Antibody Fv variants against molybdopterin synthase catalytic subunit

Target, the molybdopterin synthase catalytic subunit from Pseudomonadota: MDVRVQEEPFDAAAEYAAFRAADGRGATVMFTGTVRGHGADADIAAMTLEHYPAMTGKVLEDIVAEARARWPLKAVRVIHRHGRLTPGEEIVLVLTAADHRHDAFAAAQFLMDWLKTKAPFWKREETASGPRWVGAKSSDDEAAARWEK

Starting Fv, with heavy chain (HC) and light chain (LC) each numbered sequentially: VH: EVQLQESGPSLVKPSQTLSLTCSVTGDSVTAIWWSWIRKFPGNKLEYMGYISNKGSTYYHPSLKSRISITRDTSKNQYYLQLNSVTTEDTATYYCASISGYVWGAGTTVTVSS VL: DIVLTQSPATLSVTPGDSVSLSCRASQSVDKLLHWYQQKSHESPRLLIKYASTLLSGIPSRFSGSGSGTDFTLSINSVETEDFGMYFCQQIKTLPETFGGGTKLEIK

Computed backbone of the complex, before any changes:
């Protein structure tokens, strides 16, 4: 499976090792994103990353299929978490493999830009007055738009 | 804190259009996805559809020909429009976050000739 | 559409009784099932998400179990504030669907 959506942590080093064992040639790109400990989230010990399960898997599969259509990828792996996360925990893993490094880099960047805006994930923060949600930023929308068809 | 409040008519005549407003306070209508759900007499719940944080929509197939969900980000509101109502559309209408964490108080709409 | 069948339709109990409410899906929804409580003249209140995860602020006498097609909401030692309607909801496949409800009432 190219895509996994899960609450539990993943082991990025083990996933990379398995990904490389399946393809020993060409260029491989690995990206991980983690929960930051500063900015808007600095005063909150934890956040919850919610998603819409009826759509999440399909949306991520469609994004990966588009990456495969645009670049000659040998392999793709995307793992995205949801649920309660604390600073330093990894949220997402993207692995791409291609014969040429440009294709692997471009696909990885495309995948991340579209995941951040098209996938139905959002942050729920617990505050003294109840839950609050943090939506997408305009800079994320601009980054995603540069990949317009 | 996030709060949802439905508003609109309590009585609509058959063949008319039902229009409801959900006012969102405590967060932006563009932050997450929002739903309309109705409860019929007899306690049957029906998921009517959603509007996403980007404004795209989903409608229950049985309602698709006559339902519209829209939003006005400047007023922080989203809306339900249901055309050509019949007495079978009599229900309590709820707005809710798609996650189910927050619901409006509900508004009862009677369709009667 | 995925049909959710709740049983029993009505459950009459005395406070202090322990009860189990059933929700059965017409096809697998994995663990993508929520439980709601709705008391008279109130909106639905989410109790349990993803079959078994209790929401913050919900009393520990509530619990959920199951996966696939068979799900159970359990209330250990029913209290008077627990009487009302209970609904399950599947969130795996659009359109989302609800069960017909179980009414928990005082005997």
């Amino acid at each position: 499976m190219d895509v996994r959506v899960q609450e539990e942590p993943f082991d990025a080093a083990a996933e990379y090792a398995a990904f490389r064992a399946a393809d020993g040639r060409g260029a491989t790109v690995m990206f991980t994103g983690t929960v930051r400990g500063h900015g808007a989230d600095a005063d909150i010990a934890a956040m919850t990353l919610e998603h819409y399960p009826a759509m999440t898997g399909k949306v991520l599969e469609d994004i990966v299929a588009e990456a495969r259509a645009r670049w000659p990828l040998k392999a793709v792996r995307v793992i995205h978490r949801h649920g309660r996360l604390t600073p330093g925990e990894e949220i997402v893993l993207v692995l791409t493999a291609a014969d040429h490094r440009h294709d692997a880099f471009a696909a990885a960047q495309f995948l991340m830009d579209w995941l951040k805006t098209k996938a139905p994930f959002w942050k729920r923060e617990e505050t003294a007055s109840g839950p609050r949600w943090v939506g997408a930023k305009s800079s994320d929308d601009e980054a995603a738009a540069r990949w317009e068809k | 804190e996030v709060q949802l409040q439905e508003s609109g008519p309590s009585l609509v005549k058959p063949s008319q259009t039902l229009s409801l407003t959900c006012s969102v306070t405590g967060d932006s209508v563009t932050a997450i996805w929002w739903s309309w759900i109705r409860k019929f007499p007899g306690n049957k719940l029906e998921y009517m559809g959603y509007i996403s944080n980007k404004g795209s929509t989903y409608y229950h197939p049985s309602l698709k020909s006559r339902i519209s969900i829209t939003r006005d980000t400047s007023k922080n509101q989203y809306y339900l429009q249901l055309n050509s109502v019949t007495t079978e559309d009599t229900a309590t209408y709820y707005c809710a976050s798609i996650s189910g964490y927050v619901w409006g108080a509900g508004t009862t709409v009677t369709v009667s000739s | 559409d995925i049909v959710l069948t709740q049983s029993p339709a009505t459950l009459s109990v005395t406070p202090g009784d322990s009860v189990s409410l059933s929700c059965r899906a017409s096809q697998s929804v994995d663990k993508l099932l929520h439980w709601y409580q709705q008391k008279s003249h109130e909106s639905p209140r989410l109790l349990i998400k993803y079959a078994s995860t209790l929401l913050s602020g919900i009393p520990s006498r509530f619990s959920g179990s199951g996966s696939g097609t068979d799900f159970t909401l359990s209330i250990n030692s029913v209290e008077t504030e627990d009487f009302g309607m209970y609904f399950c909801q599947q969130i795996k496949t659009l359109p989302e669907t609800f069960g017909g409800g179980t009414k928990l009432e005082i005997k």

All structures and all shifts in binding described here were computed predictions, and none was checked by measurement.

Variant 1. With LC Lys92His, binding to the target was predicted to be far poorer than for the starting design, the first parent. The lysine, in CDR-L3, had only grazed target Ala54, yet with histidine the Fv could not be placed on the target with confidence. So marginal a contact did not explain so large a loss. Lysine was kept.

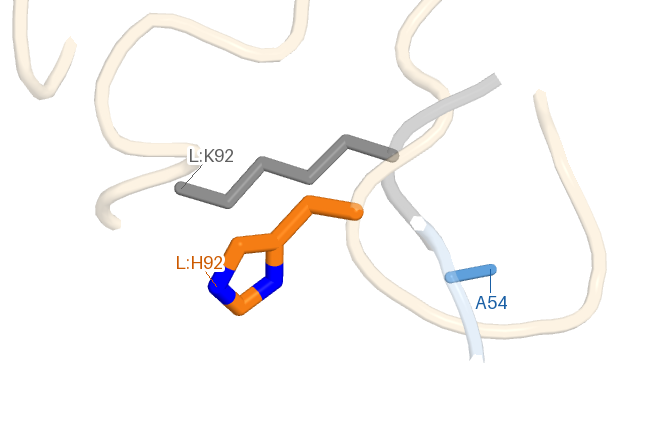
LC Lys92His, with the old side chain in gray, the new one in orange and target Ala54 in blue. These views use one predicted model apiece and draw its polar contacts as dashes; the text follows the consensus of the predictions, so the two can differ.

Variant 2. Judged against the parent, LC Leu94Asp conferred greatly diminished predicted binding. This CDR-L3 leucine had rested against Met55 in a target loop, and the aspartate variant gave no reliable model of the complex. A carboxylate is costly to strip of water and gains little from a neighboring methionine, which probably made it a poor fit here. The change was dropped.

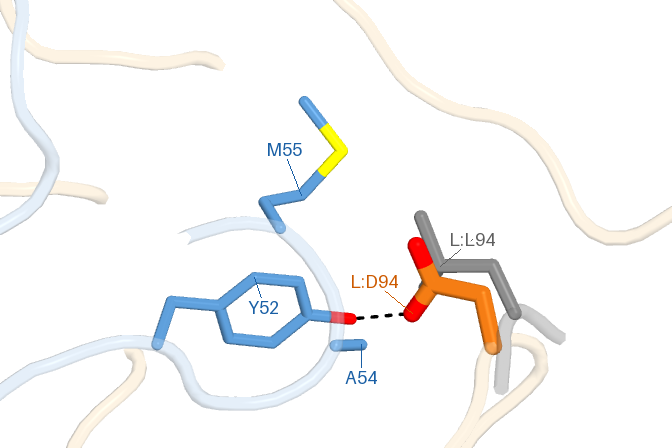
LC Leu94Asp, shown with target Tyr52, Ala54 and Met55.

Variant 3. Checked LC Tyr50Leu in silico; it looked like a major downgrade. The tyrosine in CDR-L2 had lain against target Pro53, whereas leucine left the binding arrangement uncertain. Aromatic rings pair well with proline, and a shorter, branched side chain may have been unable to offer the same flat surface. The tyrosine hydroxyl was removed too, so the roles of ring and hydroxyl could not be separated. The parent stood.

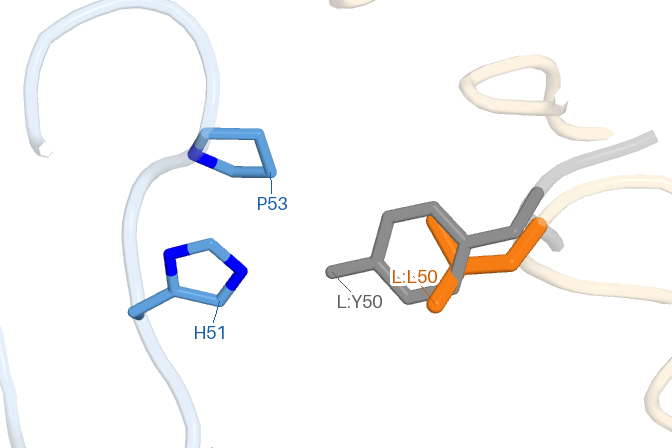
LC Tyr50Leu, shown with target His51 and Pro53.

Variant 4. Status of HC Tyr50Phe: predicted affinity improved over the parent. The tyrosine in CDR-H2 had packed against target Tyr52, and phenylalanine kept that contact while also meeting target Met55. The two side chains differ only by a hydroxyl, so its removal probably let the ring settle more comfortably beside the nonpolar methionine. This variant became the parent.

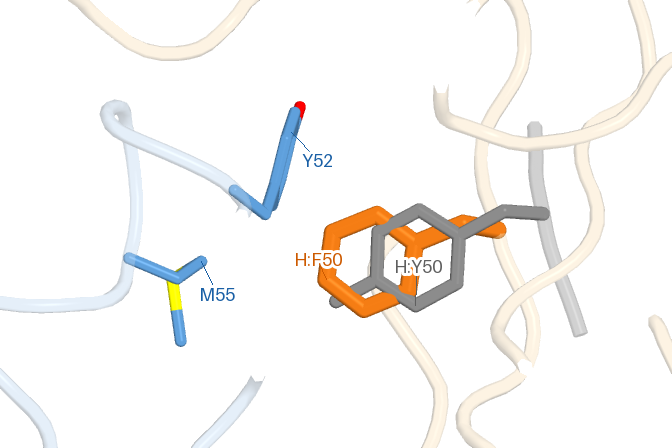
HC Tyr50Phe, shown with target Tyr52 and Met55.

Variant 5. Judged against the new parent, the LC Leu94Lys variant's modelled hold on the target was looser. In this parent the leucine touched target Ala54 and Met55. Lysine kept both contacts and reached target Tyr52 as well, so wider contact did not mean a better design. Its methylene groups could stand in for some of the leucine's surface, but its charged tip was probably unwelcome in this largely nonpolar patch, as the opposite charge of aspartate seemed to have been. Leucine was kept.

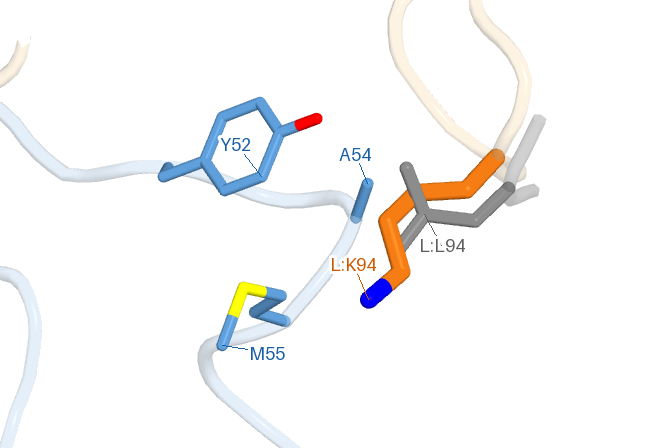
LC Leu94Lys, shown with target Tyr52, Ala54 and Met55.

Variant 6. Consider HC Ile32Met, which improved binding in the prediction. The isoleucine in CDR-H1 had contacted target Trp122 and Trp133, both on strands, while methionine contacted only Trp122. Elsewhere, HC Val102 also lost touch with target Trp133, and HC Asn53 gained a hydrogen bond to the backbone of target Thr117. Replacing a beta-branched side chain with a flexible one may have let the heavy chain reseat itself, giving up some packing for a better fit near that target helix. The change was carried forward alongside HC Tyr50Phe.

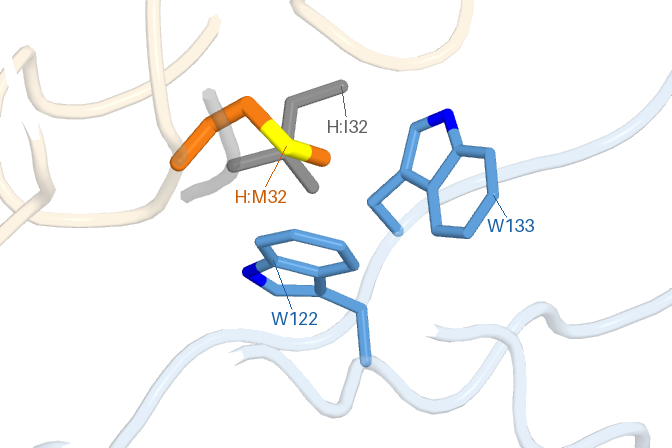
HC Ile32Met, shown with target Trp122 and Trp133.

Variant 7. When HC Ser99Leu was made, binding to the target was expected to be better. The serine in CDR-H3 had made no lasting contact with the target. Leucine packed against target Glu50 and Trp122, and nearby HC Tyr101 also came to lie against Glu50. A medium-sized aliphatic side chain seemed to fill space that serine had left empty, between the indole ring and the glutamate. This variant became the parent, with both earlier heavy-chain changes still in place.

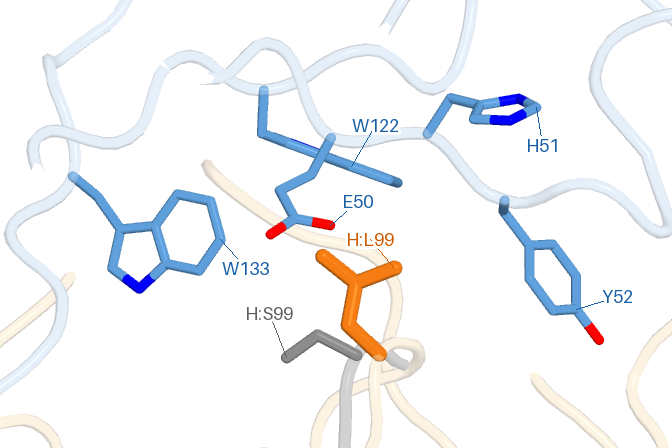
HC Ser99Leu, shown with target Glu50, His51, Tyr52, Trp122 and Trp133.

Variant 8. Judged against that parent, LC Leu94Pro conferred sharply diminished binding in the computation. The leucine had covered target Ala54 and Met55, but proline reached only Ala54. Losing the methionine contact was a plausible cause, and proline's restricted backbone may also have strained CDR-L3. Together with the aspartate and lysine variants, this suggested that the position needed a side chain both uncharged and long enough to meet target Met55. Leucine stayed.

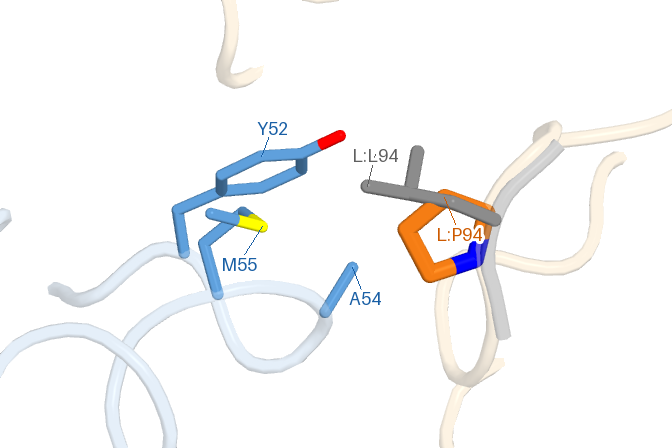
LC Leu94Pro, shown with target Tyr52, Ala54 and Met55.

Variant 9. Checked HC Leu99Tyr in silico; it looked like a steep downgrade. Leucine had fitted against target Glu50 and Trp122, but no trustworthy bound structure emerged with tyrosine, so its contacts could not be read. The space that accepted leucine in place of serine was perhaps too small for a long, rigid ring with a polar tip. The parent kept its leucine.

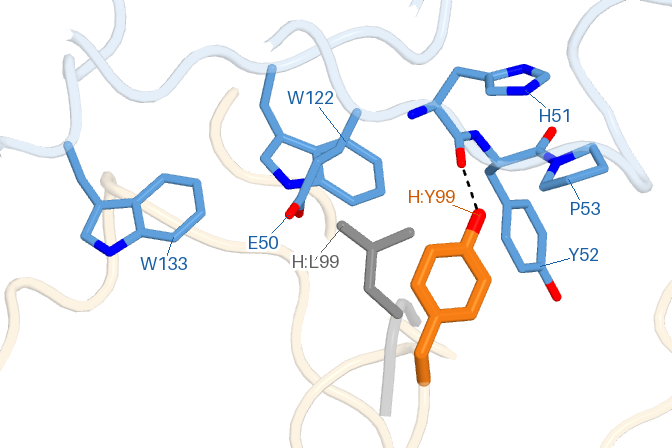
HC Leu99Tyr, shown with target residues including Glu50, Tyr52, Trp122 and Trp133.

Variant 10. Status of HC Ile98Leu: predicted affinity greatly diminished versus the parent. Both isomers packed against target Tyr52 and Trp122 from CDR-H3, so the direct contacts did not account for the result. The visible difference lay in CDR-H1, where the backbone of HC Ala31 lost its hydrogen bond to target Trp122. Moving the side chain's branch point may have disturbed the fit around that tryptophan enough to break the bond. Isoleucine was retained.

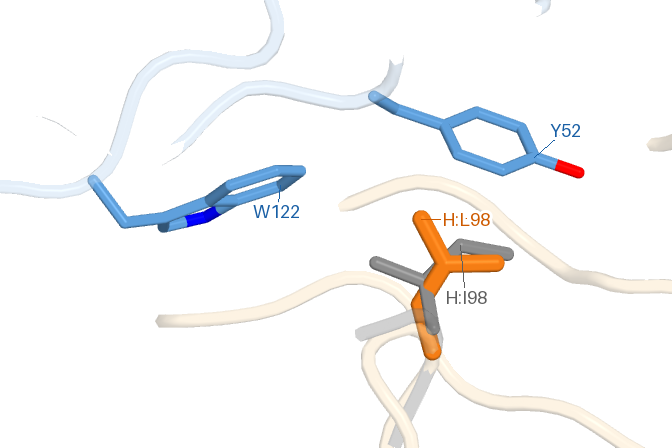
HC Ile98Leu, shown with target Tyr52 and Trp122.

Variant 11. Judged against the parent, the HC Trp33Phe variant's predicted hold on the target was far looser. The CDR-H1 tryptophan had spanned target Tyr52, Met55, Val59, Pro120 and Trp122, and phenylalanine retained only Pro120 and Trp122. The hydrogen bonds from HC Ala31 to target Trp122 and from HC Asn53 to target Thr117 also disappeared, as did the packing of HC Leu99 against target Glu50. A new contact between LC Leu94 and target Tyr52 did not compensate. The large indole appeared to bridge separate stretches of the target and to steady the surrounding interface in a way the smaller ring could not. The change was dropped.

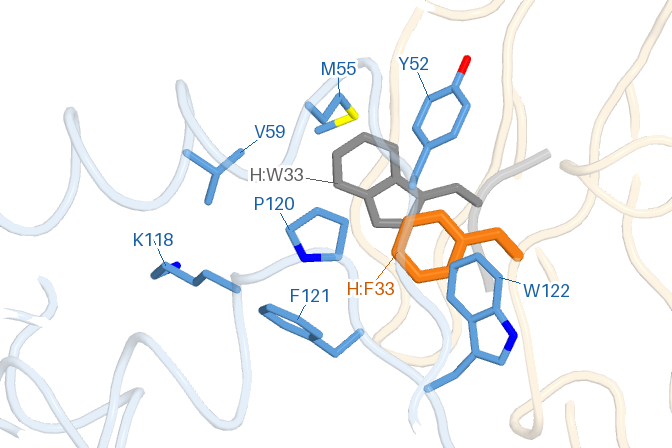
HC Trp33Phe, shown with target residues including Tyr52, Met55, Val59, Pro120 and Trp122.

Variant 12. Consider LC Ser56Tyr, which left predicted binding about where it was. Neither serine nor tyrosine at this CDR-L2 position made a persistent contact with the target. The site probably lay too far from the core of the interface for the added ring to find a partner or cause a clash. The parent remained as it was.

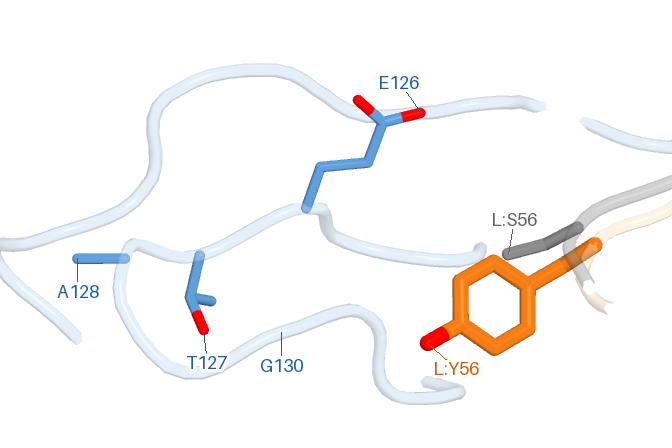
LC Ser56Tyr, shown with target Glu126, Thr127, Ala128 and Gly130.

Variant 13. With LC Lys49Ala, binding to the target was computed to be comparable to the parent's. This framework lysine had formed a salt bridge with target Glu50 while sitting close to the positive charge of target Arg124. Alanine did neither, and neighboring LC Tyr50 picked up a hydrogen bond to target Glu50. The lost attraction may have been offset by the relieved repulsion and the new bond. The change was not carried forward.

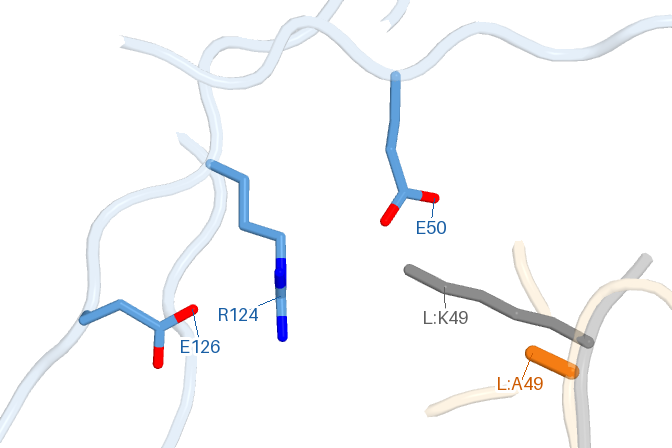
LC Lys49Ala, shown with target Glu50, Arg124 and Glu126.

Variant 14. Judged against the parent, HC Tyr101His conferred essentially no change in predicted binding. The CDR-H3 tyrosine had hydrogen-bonded to target Glu50 and packed against both Glu50 and Trp133, whereas histidine held no consistent contact. The contacts alone did not explain why this cost so little, although interactions open to solvent often gain little over those with water. The parent was kept.

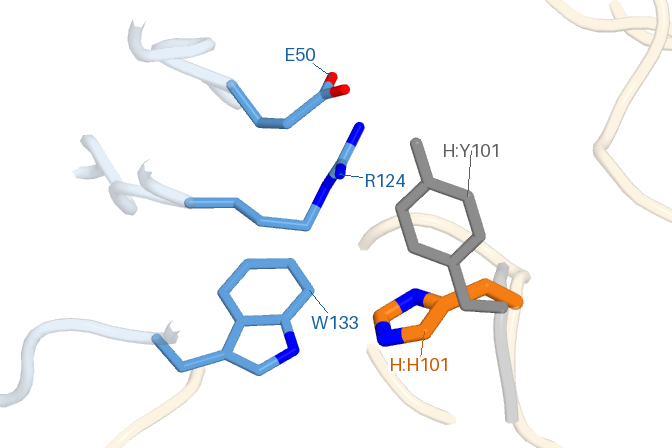
HC Tyr101His, shown with target Glu50, Arg124 and Trp133.

The best design overall was variant 7, which combined HC Ile32Met, HC Tyr50Phe and HC Ser99Leu with an unchanged light chain. It was predicted to bind far better than the starting Fv, and its interface was modelled with confidence.

Final sequence: VH: EVQLQESGPSLVKPSQTLSLTCSVTGDSVTAMWWSWIRKFPGNKLEYMGFISNKGSTYYHPSLKSRISITRDTSKNQYYLQLNSVTTEDTATYYCASILGYVWGAGTTVTVSS VL: DIVLTQSPATLSVTPGDSVSLSCRASQSVDKLLHWYQQKSHESPRLLIKYASTLLSGIPSRFSGSGSGTDFTLSINSVETEDFGMYFCQQIKTLPETFGGGTKLEIK

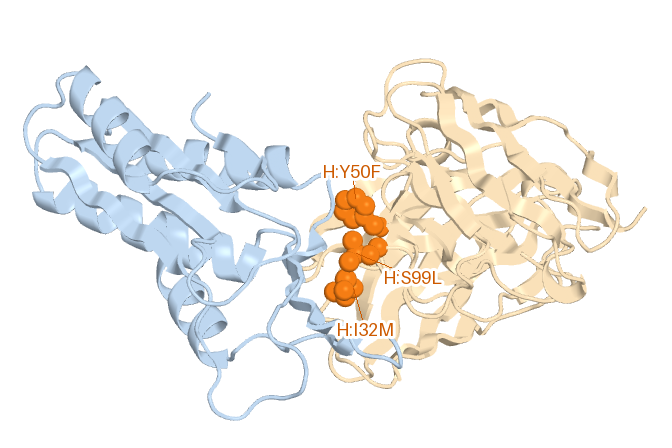
The whole final complex, with the target in pale blue, the Fv in pale orange and the side chains that differ from the start as orange spheres.

Taken together, the predictions favored a closely fitted, mostly nonpolar surface over the target's Tyr52 to Met55 loop and its Trp122. At the center they favored the full indole of HC Trp33 and the beta-branched shape of HC Ile98, each touching both target Tyr52 and Trp122. Around that center they favored a flexible methionine at HC 32, a ring without a hydroxyl at HC 50, and a medium-sized leucine at HC 99. On the light chain they preferred tyrosine to leucine at LC 50, leucine at LC 94 against target Met55, and, for unclear reasons, lysine to histidine at LC 92.

Polar contacts accompanied this packing in the final model. HC Ala31 hydrogen-bonded to target Trp122 and LC Glu96 to target Tyr52, while HC Asn53, LC Tyr50 and LC Ile91 bonded to the target backbone at Thr117, His51 and Ala54, respectively. HC Lys54 formed a salt bridge with target Asp141. No variant isolated the value of any one of these bonds.

The predictions argued against charge or proline at LC 94, a bulky ring at HC 99, and even conservative-looking replacements at HC 33 and HC 98. They were indifferent to the changes tried at LC 49, LC 56 and HC 101. Every predicted gain came from fitting a nonpolar heavy-chain side chain beside target Met55 or Trp122.